A surface that mixes acidic and basic side chains with exposed backbone poses an awkward problem for an antibody: polar groups give up water when they are buried, and each needs a suitable partner in return. The site considered here, on a LuxR C-terminal-related transcriptional regulator from Coriobacteriia, spread such groups across helices and loops. All structures and outcomes below were computed, and binding was never measured.

Target sequence: MPVKSSATNHVPEAAEGPAPGAAPSVDDAAIDPEAHLADFAGRFSLTPRETEVLAAATADERPLKHVAADMGISLRVLQRHLTSLYQKTGTQSRVGLTKLFWE

Starting antibody Fv: VH: EVQLVESGGGLVKPGGSLRLSCAASGFTVEKSFMHWVRQAPGKGLEWVSSINQGSDTTYYADSVKGRFTISRDNSGNSLFLQMNSLRVEDTAVYYCARLGYVRIGYLLHYFLDNWGQGTLVTVSS VL: QSVLTQTPSASGTPGQRVTISCSGSRSKIGDDSLYWFQQFPGAAPQLLIYRNNNRPSGVPARFSGSKSDTSASLAISGLRSEDEAHYYCAAWDDILEGYVFGGGTKVTVL

Predicted starting complex, target first:
């Protein structure tokens, strides 16, 4: 069974993170990646499609046309959902969205 | 095991009201996208309403907008459909359905994976 | 007026291949994910195909999906008597934030 993992090379961090170089708490295993996604989606009232786009687009830096192909949708539909994500989350870009999701 | 059990259907006159319930087990309604889908006797499927996971954002088909209200009770793990100003064309079996998902790598795919057995609503003079 | 149009019926004998069609706009079929549901008499629908051509666990490989810009197909190869059911295509509608279903196709096994 696939398990969501960080594909952005970032680990989630709290607002008051530890000093650089300190090992992040691996005991954050109590943080459920599915629950994090669901909580984020609920916080911003994301639709199912927007939630799929969020997960795929923030996982790594693949070009968006490859993300759309993997999702089985057109690039035009993907971009429409990204625009809605930016509006709902108050972000301006994929990088900003990714930073917010993984903060 | 995921289970959905609808109740509250019955016979009602036009202009009347009914409240449908959907008791869920094996998953948390609050963390799930939930839907009502109906099927008139001898006819096809029609999506009616949905509610987002983790929020109270709701969506309705044009045919029911303003008359039906979807809601949930997270403490009771239940979904509801309040149906007002009922019309003969609202006669149908009403299904509660969960939008489940599968994760393959970093991809999520949502789909209607679990349906209840339905509850019949008949709107007739 | 149905957004997704299906032929109302199809039939075949055991062992034959039956194809069910679903037509609609590019925004519903070509540009977005398509789903298929199977419904036996007196039962709730069950998911058969998601994301155009993927089978959930437990769905036999003789069911397959395909699509183009305005048309999608469900193929049943090696038709069996237990395949007698109604089949519905479905698509996500971004405006409604919900699903739209085709009118359904009754498959009869002769």

Numbering runs sequentially along each chain. Antibody residues carry the label VH or VL, and unlabelled residues belong to the target. Each design was made from and compared with the parent sequence, meaning the best one found up to then.

In the starting model, VH Phe33, VH Leu99, VH Tyr110 and VL Trp92 gathered around the target's Pro48. VL Asp31, VL Asp32 and VL Asp94 paired with Arg76, Arg49 and Arg80, respectively.

The first design, VH Leu107Arg, underperformed in silico. Leucine had rested against Asp70, and arginine formed a salt bridge with it but also approached the positive Arg62. That repulsion, along with the lost contact between VH Tyr110 and Pro48, may have outweighed the new ion pair.

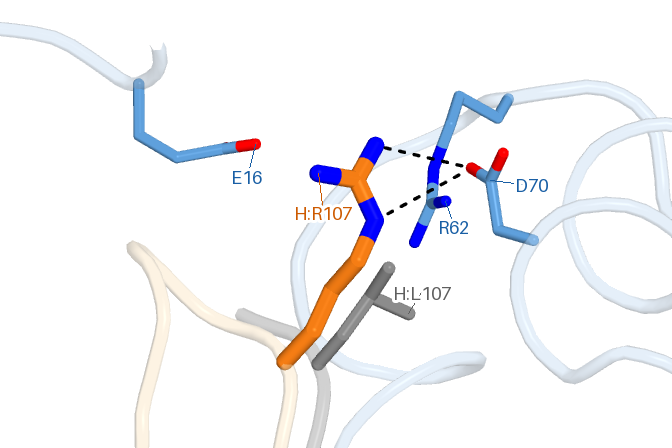
VH Leu107Arg, with the old side chain gray, the new one orange, and target Glu16, Arg62 and Asp70 blue. The close-ups each come from a single predicted structure, whose polar contacts are dashed; some don't hold up in repeat predictions, and the text doesn't count them.

VH Phe33Glu with VL Asp31Asn was expected to reduce affinity sharply. The pair removed a ring lying on Thr47 and Pro48 and the charge that complemented Arg76. Either loss could have mattered, but the model could not place this antibody reliably, so its new contacts were unknown.

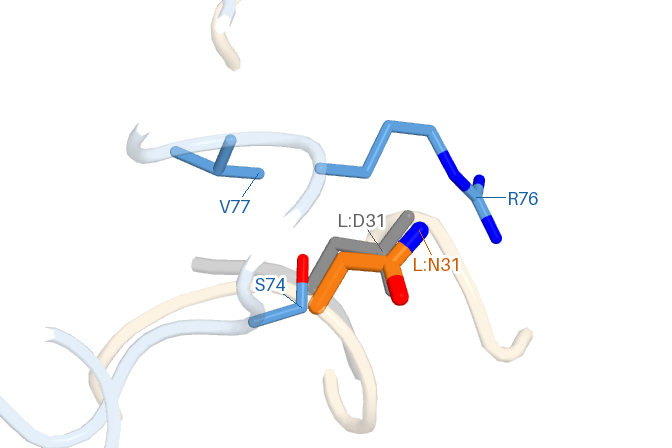
VL Asp31Asn beside target Ser74, Arg76 and Val77.

Combining VH Gly54Leu with VH His109Lys gave a design that fell far below the parent sequence in silico. The glycine had only grazed Gly42, and the histidine Glu52 and Asp70. No dependable complex emerged, and those faint contacts did not explain so large a drop.

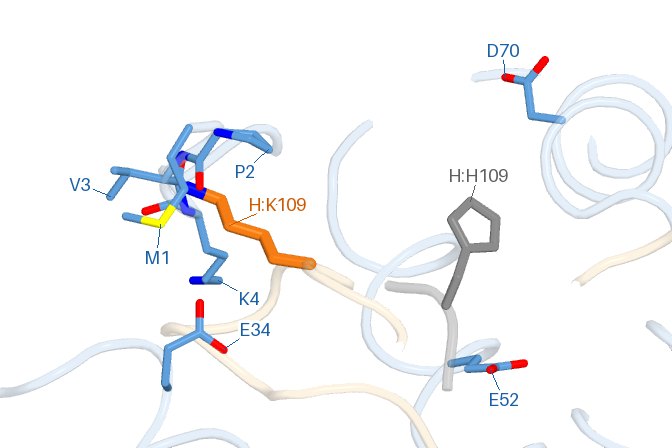
VH His109Lys overlaid on the parent complex, with target residues including Glu34, Glu52 and Asp70.

VH Ile104Ser left predicted affinity essentially unchanged. Isoleucine had no lasting partner and serine merely brushed Pro12, suggesting that this side chain contributed little. The substitution was not kept.

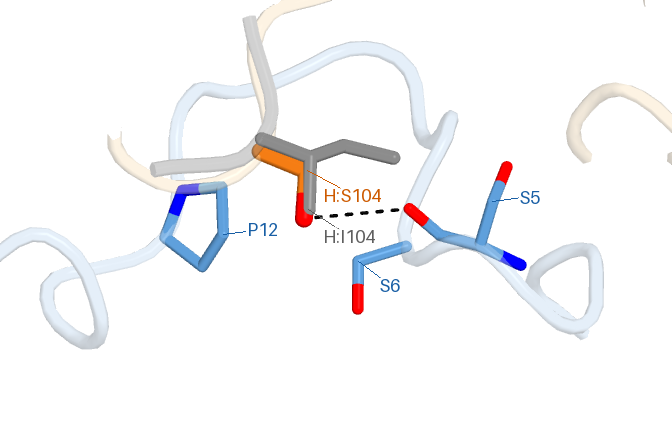
VH Ile104Ser with target Ser5, Ser6 and Pro12.

The design carrying VH Phe33Leu and VH His109Ile underperformed in silico. Leucine held Pro48 but gave up Thr47, while isoleucine retained only a glancing contact with Glu52. Although VH Leu108 gained Ala55, the loss of a broad aromatic face may have cost more; the two substitutions were not separated.

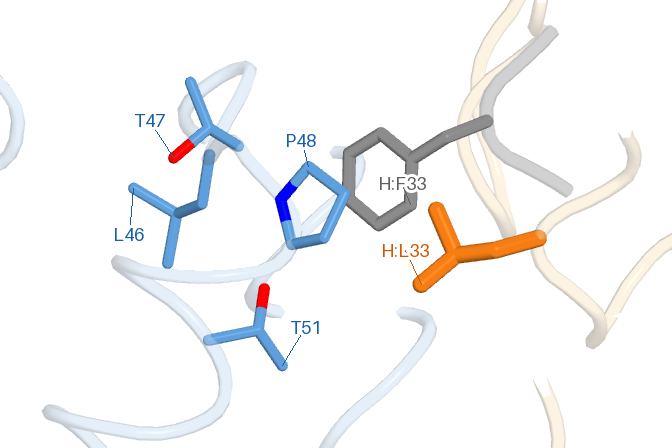
VH Phe33Leu with target Leu46, Thr47, Pro48 and Thr51.

VL Tyr35Ile was expected to reduce affinity. Tyrosine had just reached Arg49, whereas isoleucine made no consistent contact. The antibody shifted and VL Arg51 came away from Met71, so the ring may have helped position its neighbors.

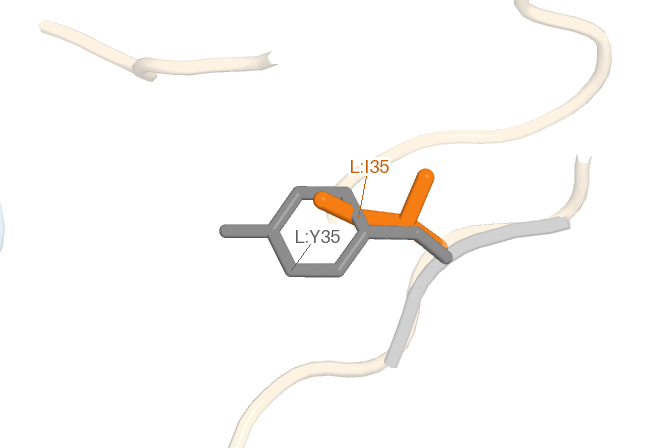
VL Tyr35Ile, with no target residue near enough to draw.

Together, VH Ile104Phe and VL Asp31Tyr underperformed by a wide margin in silico. Neither new ring engaged the target. The aspartate's salt bridge to Arg76 and backbone hydrogen bond to Ser74 vanished, as did other VL contacts with Arg49, Met71 and Gly72. Since VH position 104 had no steady partner before or after, the VL substitution was the likelier cause.

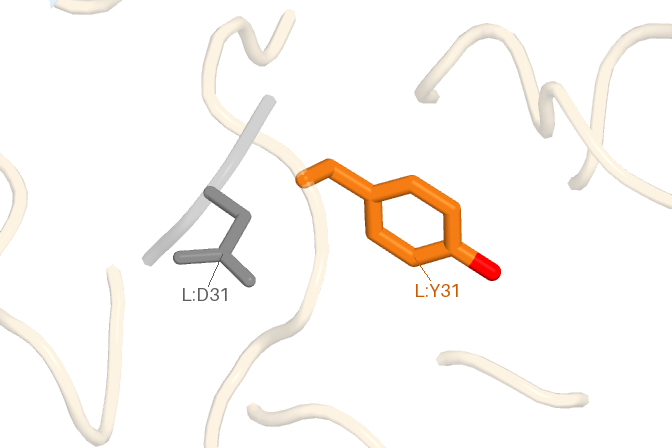
VL Asp31Tyr, with no target residue within drawing range.

With VH Tyr106Lys, the design performed about as well as the parent sequence in silico. Tyrosine had lain against Ser5 and Ala59; lysine kept Ala59 and added a salt bridge to Asp60. The trade appeared even and was not adopted.

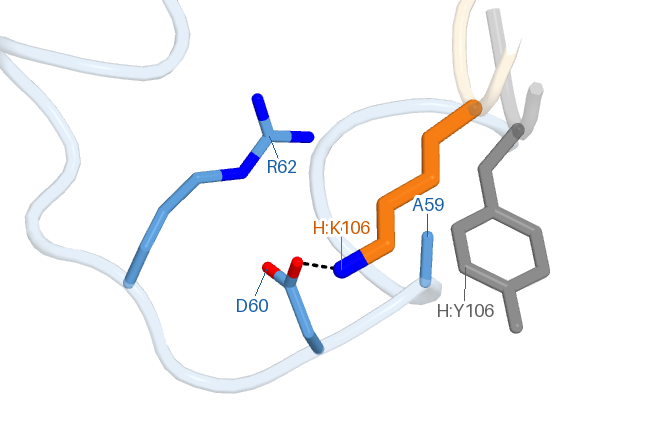
VH Tyr106Lys near target Ala59, Asp60 and Arg62.

VH Tyr106Thr made no appreciable difference to predicted affinity and was also set aside. Threonine contacted Ala59 and hydrogen-bonded to Arg62. Three quite different side chains had now touched Ala59, suggesting a position with several ways to fit.

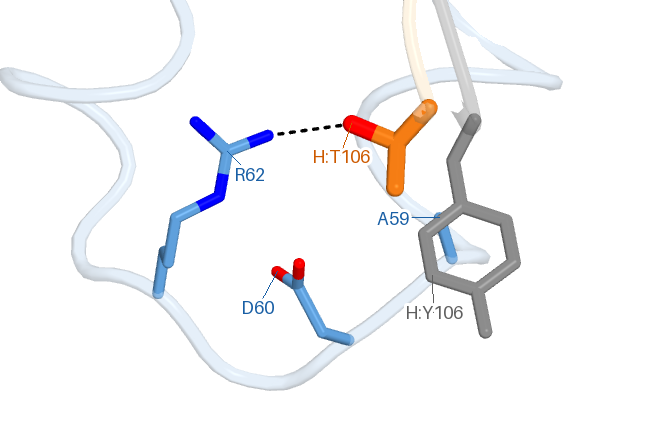
VH Tyr106Thr near target Ala59, Asp60 and Arg62.

VL Asp31Gln underperformed in silico. Glutamine preserved the backbone hydrogen bond and packing at Ser74 and even added Val77, but the salt bridge to Arg76 was gone. This single substitution suggested that negative charge was worth more here than extra surface contact, consistent with the earlier asparagine and tyrosine designs.

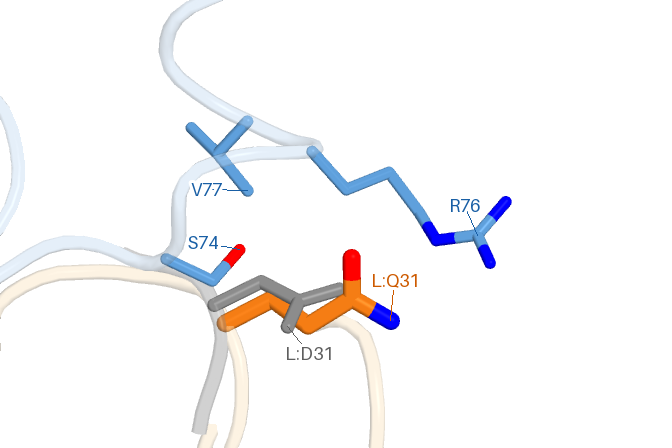
VL Asp31Gln beside target Ser74, Arg76 and Val77.

VH Phe33Tyr with VL Ser33Tyr was expected to enhance affinity, and both entered the parent sequence. The VH tyrosine kept the ring on Thr47 and Pro48, reached Leu46, and added hydrogen bonds to Thr51 and the backbone of Leu46 and Thr47. In VL, serine had skimmed Arg49, Met71, Gly72 and Ile73; tyrosine settled against them and hydrogen-bonded to the Met71 backbone.

As the complex adjusted, VH Gln53 bonded to the Ala38 backbone and VH Ser55 to Ser45, while VL Asn52 lost its bond to Gly72. Tyrosine plausibly suited both patches because it can cover surface while satisfying exposed backbone, although neither substitution could be credited alone.

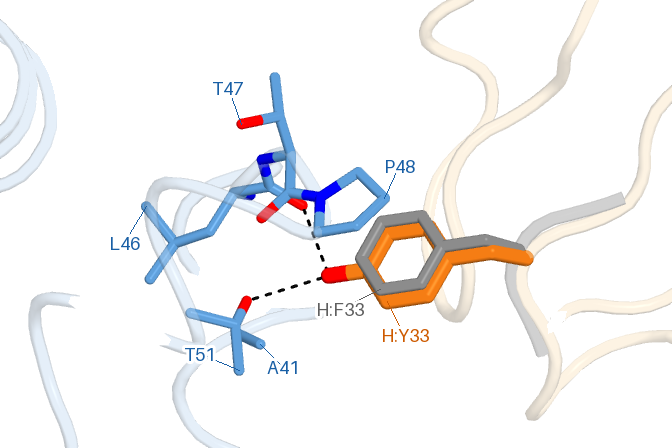
VH Phe33Tyr among target Ala41, Leu46, Thr47, Pro48 and Thr51.

VH Asn52Lys plus VL Asp32Gln greatly underperformed the new parent sequence in silico. Asparagine had hydrogen-bonded to the Ser45 backbone, and aspartate had paired with Arg49. Adding a long cation while removing an anion may have upset the charge match, but the modelled complex was too uncertain to show how.

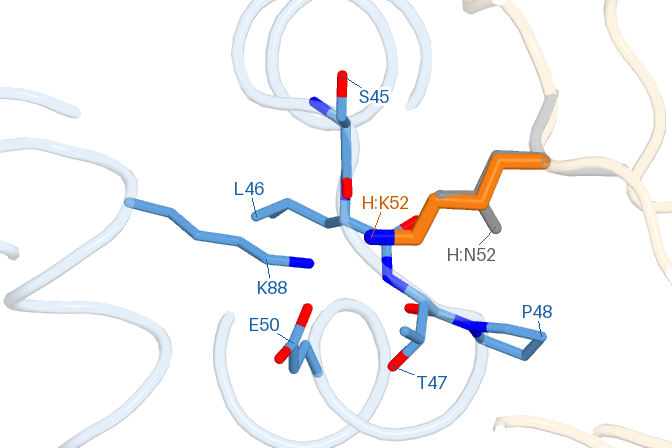
VH Asn52Lys overlaid on the parent complex, with target residues including Ser45, Leu46 and Lys88.

For VH Tyr106Lys with VL Asp32Ser, the prediction was reduced affinity. Serine lost the Arg49 salt bridge, and nearby VL Asp31 lost its backbone bond to Ser74. Lysine again found Ala59 and Asp60, but the tyrosine it replaced was now better connected, lying against Ala56 and hydrogen-bonding to Arg62 and Asp70. A substitution that had been neutral in one parent sequence could therefore not be assumed harmless in another.

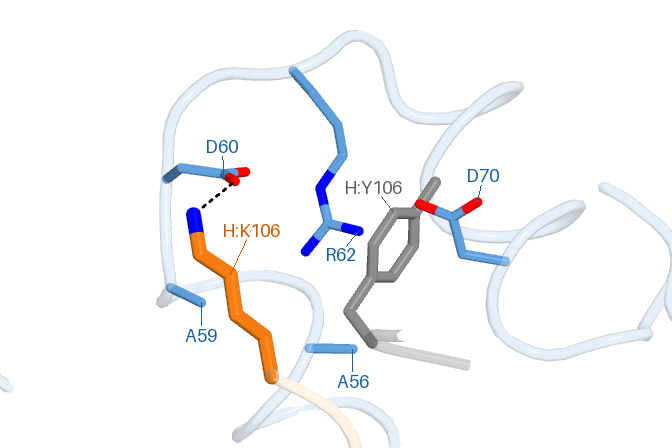
VH Tyr106Lys with target Ala56, Ala59, Asp60, Arg62 and Asp70.

Pairing VH Tyr33Lys with VL Asp32Leu was expected to reduce affinity severely. No trustworthy arrangement was obtained. The likely costs were the tyrosine's packing and hydrogen bonds around Leu46 to Thr51, and the aspartate's charge opposite Arg49.

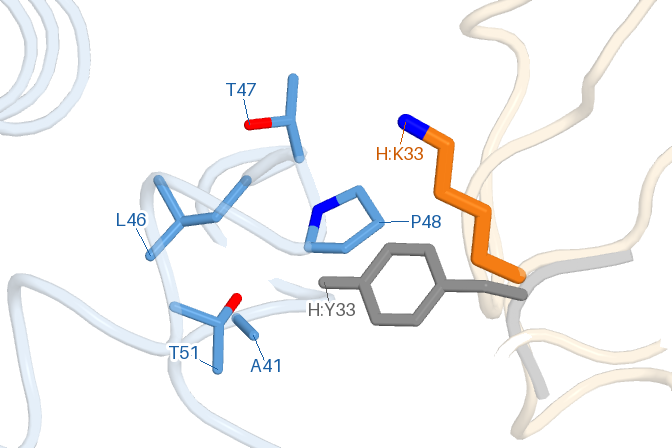
VH Tyr33Lys overlaid on the parent complex, with target Ala41, Leu46, Thr47, Pro48 and Thr51.

VH Tyr33Lys with VH Arg103Leu underperformed in silico. Lysine scarcely reached Pro48, and neighboring hydrogen bonds to Ser45 and Ala38 disappeared. Leucine exchanged the arginine's salt bridge with Glu34 for packing against Pro33, Glu34 and Leu37. Even with VH Tyr106 newly engaging Pro33 and His36, the gains apparently did not cover the losses.

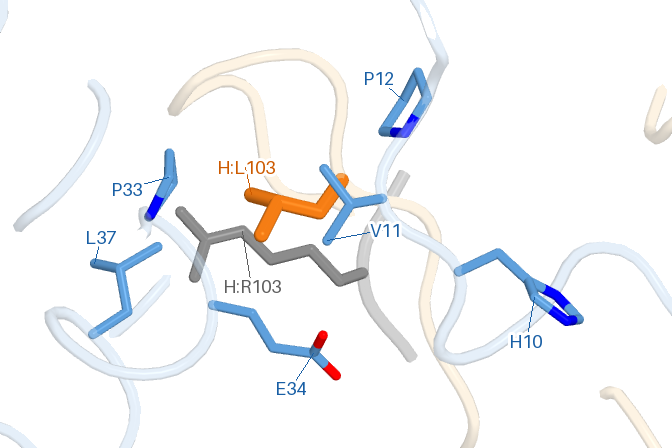
VH Arg103Leu with target residues including Pro33, Glu34 and Leu37.

The design with VH Tyr33Met and VH Ser55Ile trailed the parent sequence badly in silico. Methionine retained only Pro48, and isoleucine replaced a hydrogen bond to Ser45 with marginal contacts at Gly42, Arg43 and Ser45. VH Asn52 and VH Thr57 also lost their bonds to Ser45, suggesting that the two nonpolar side chains had undone a wider polar network.

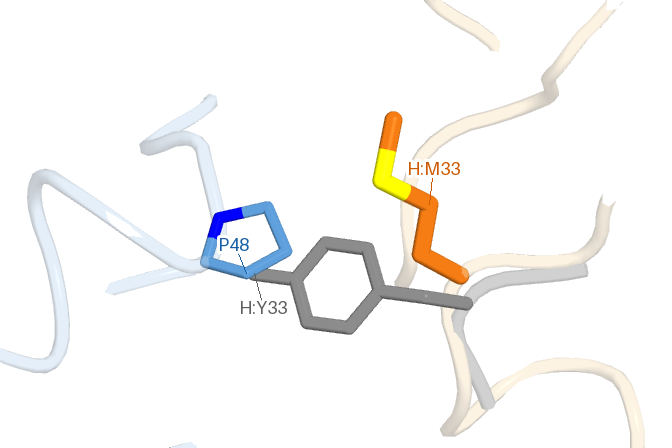
VH Tyr33Met beside target Pro48.

VH Asn52Leu with VL Glu97Asp outperformed the parent sequence in silico, and both were carried forward. Leucine packed against Ser45 in place of a backbone hydrogen bond, though VH Tyr33 eased off Leu46. The shorter aspartate kept Thr47 without the glutamate's close approach to Glu50. Relief of that repulsion, better packing, or both could have accounted for the gain.

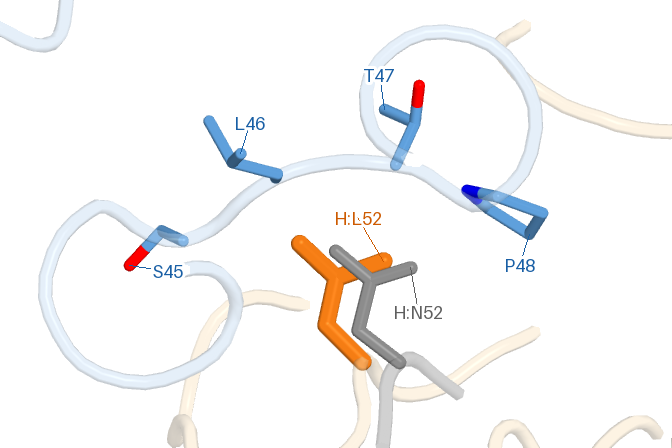
VH Asn52Leu with target Ser45, Leu46, Thr47 and Pro48.

VH Gln53Ala was expected to enhance affinity and was retained. Alanine surrendered the hydrogen bond to the Ala38 backbone and only brushed Gly42. However, VH Leu52 now met Leu46, VH Leu108 met Glu52, and VL Asp32 met Val77. Trimming a flexible side chain may have let the rest of the interface sit more snugly.

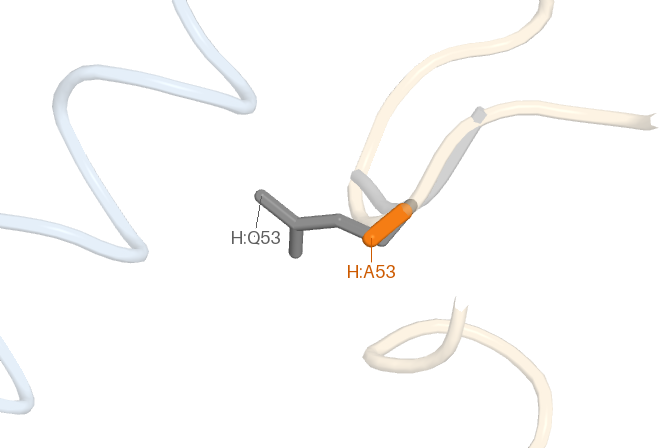
VH Gln53Ala, with no target residue close enough to appear.

This design was the best overall and far outperformed the starting antibody in silico. It carried VH Phe33Tyr, VH Asn52Leu, VH Gln53Ala, VL Ser33Tyr and VL Glu97Asp, and its interface was modelled with confidence.

Final sequence: VH: EVQLVESGGGLVKPGGSLRLSCAASGFTVEKSYMHWVRQAPGKGLEWVSSILAGSDTTYYADSVKGRFTISRDNSGNSLFLQMNSLRVEDTAVYYCARLGYVRIGYLLHYFLDNWGQGTLVTVSS VL: QSVLTQTPSASGTPGQRVTISCSGSRSKIGDDYLYWFQQFPGAAPQLLIYRNNNRPSGVPARFSGSKSDTSASLAISGLRSEDEAHYYCAAWDDILDGYVFGGGTKVTVL

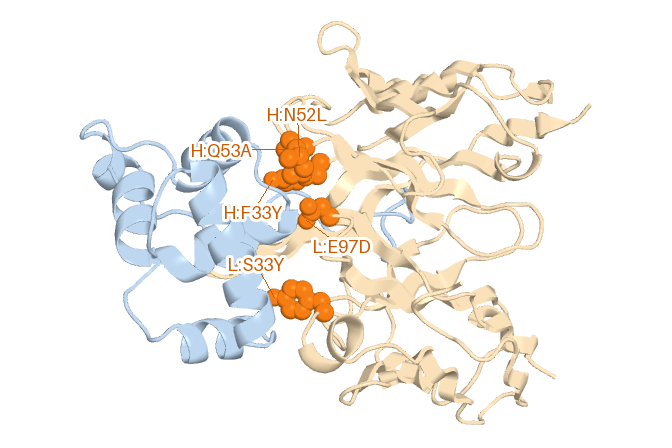
The whole final complex, with the target pale blue, the antibody pale orange and the side chains that differ from the start as orange spheres.

Against this target, the predictions favored aromatic side chains that could also hydrogen-bond: tyrosine at VH 33 over Leu46 to Thr51, together with tyrosine at VL 33 over Arg49 and Met71 to Ile73. They also favored aspartates at VL 31 and VL 32, facing Arg76 and Arg49. Around this core, they preferred a small residue at VH 53 and the combination of leucine at VH 52 with a short acid at VL 97. The final model further placed VH Leu99, VH Tyr110 and VL Trp92 around Pro48, the hydroxyls of VH Ser55 and VH Thr57 on Ser45, and VH Arg103 opposite Glu34, though none of these was varied alone.

The predictions argued against giving up the ring at VH 33 or VL 35, neutralizing VL Asp31 or VL Asp32, and placing arginine at VH 107 near Arg62, with the evidence for VH 33 and VL 32 coming only from paired substitutions. VH 104 and, in the starting background, VH 106 tolerated change without benefit. An added salt bridge was no guarantee of higher predicted affinity, and a hydrogen bond could be spared when the surrounding fit improved.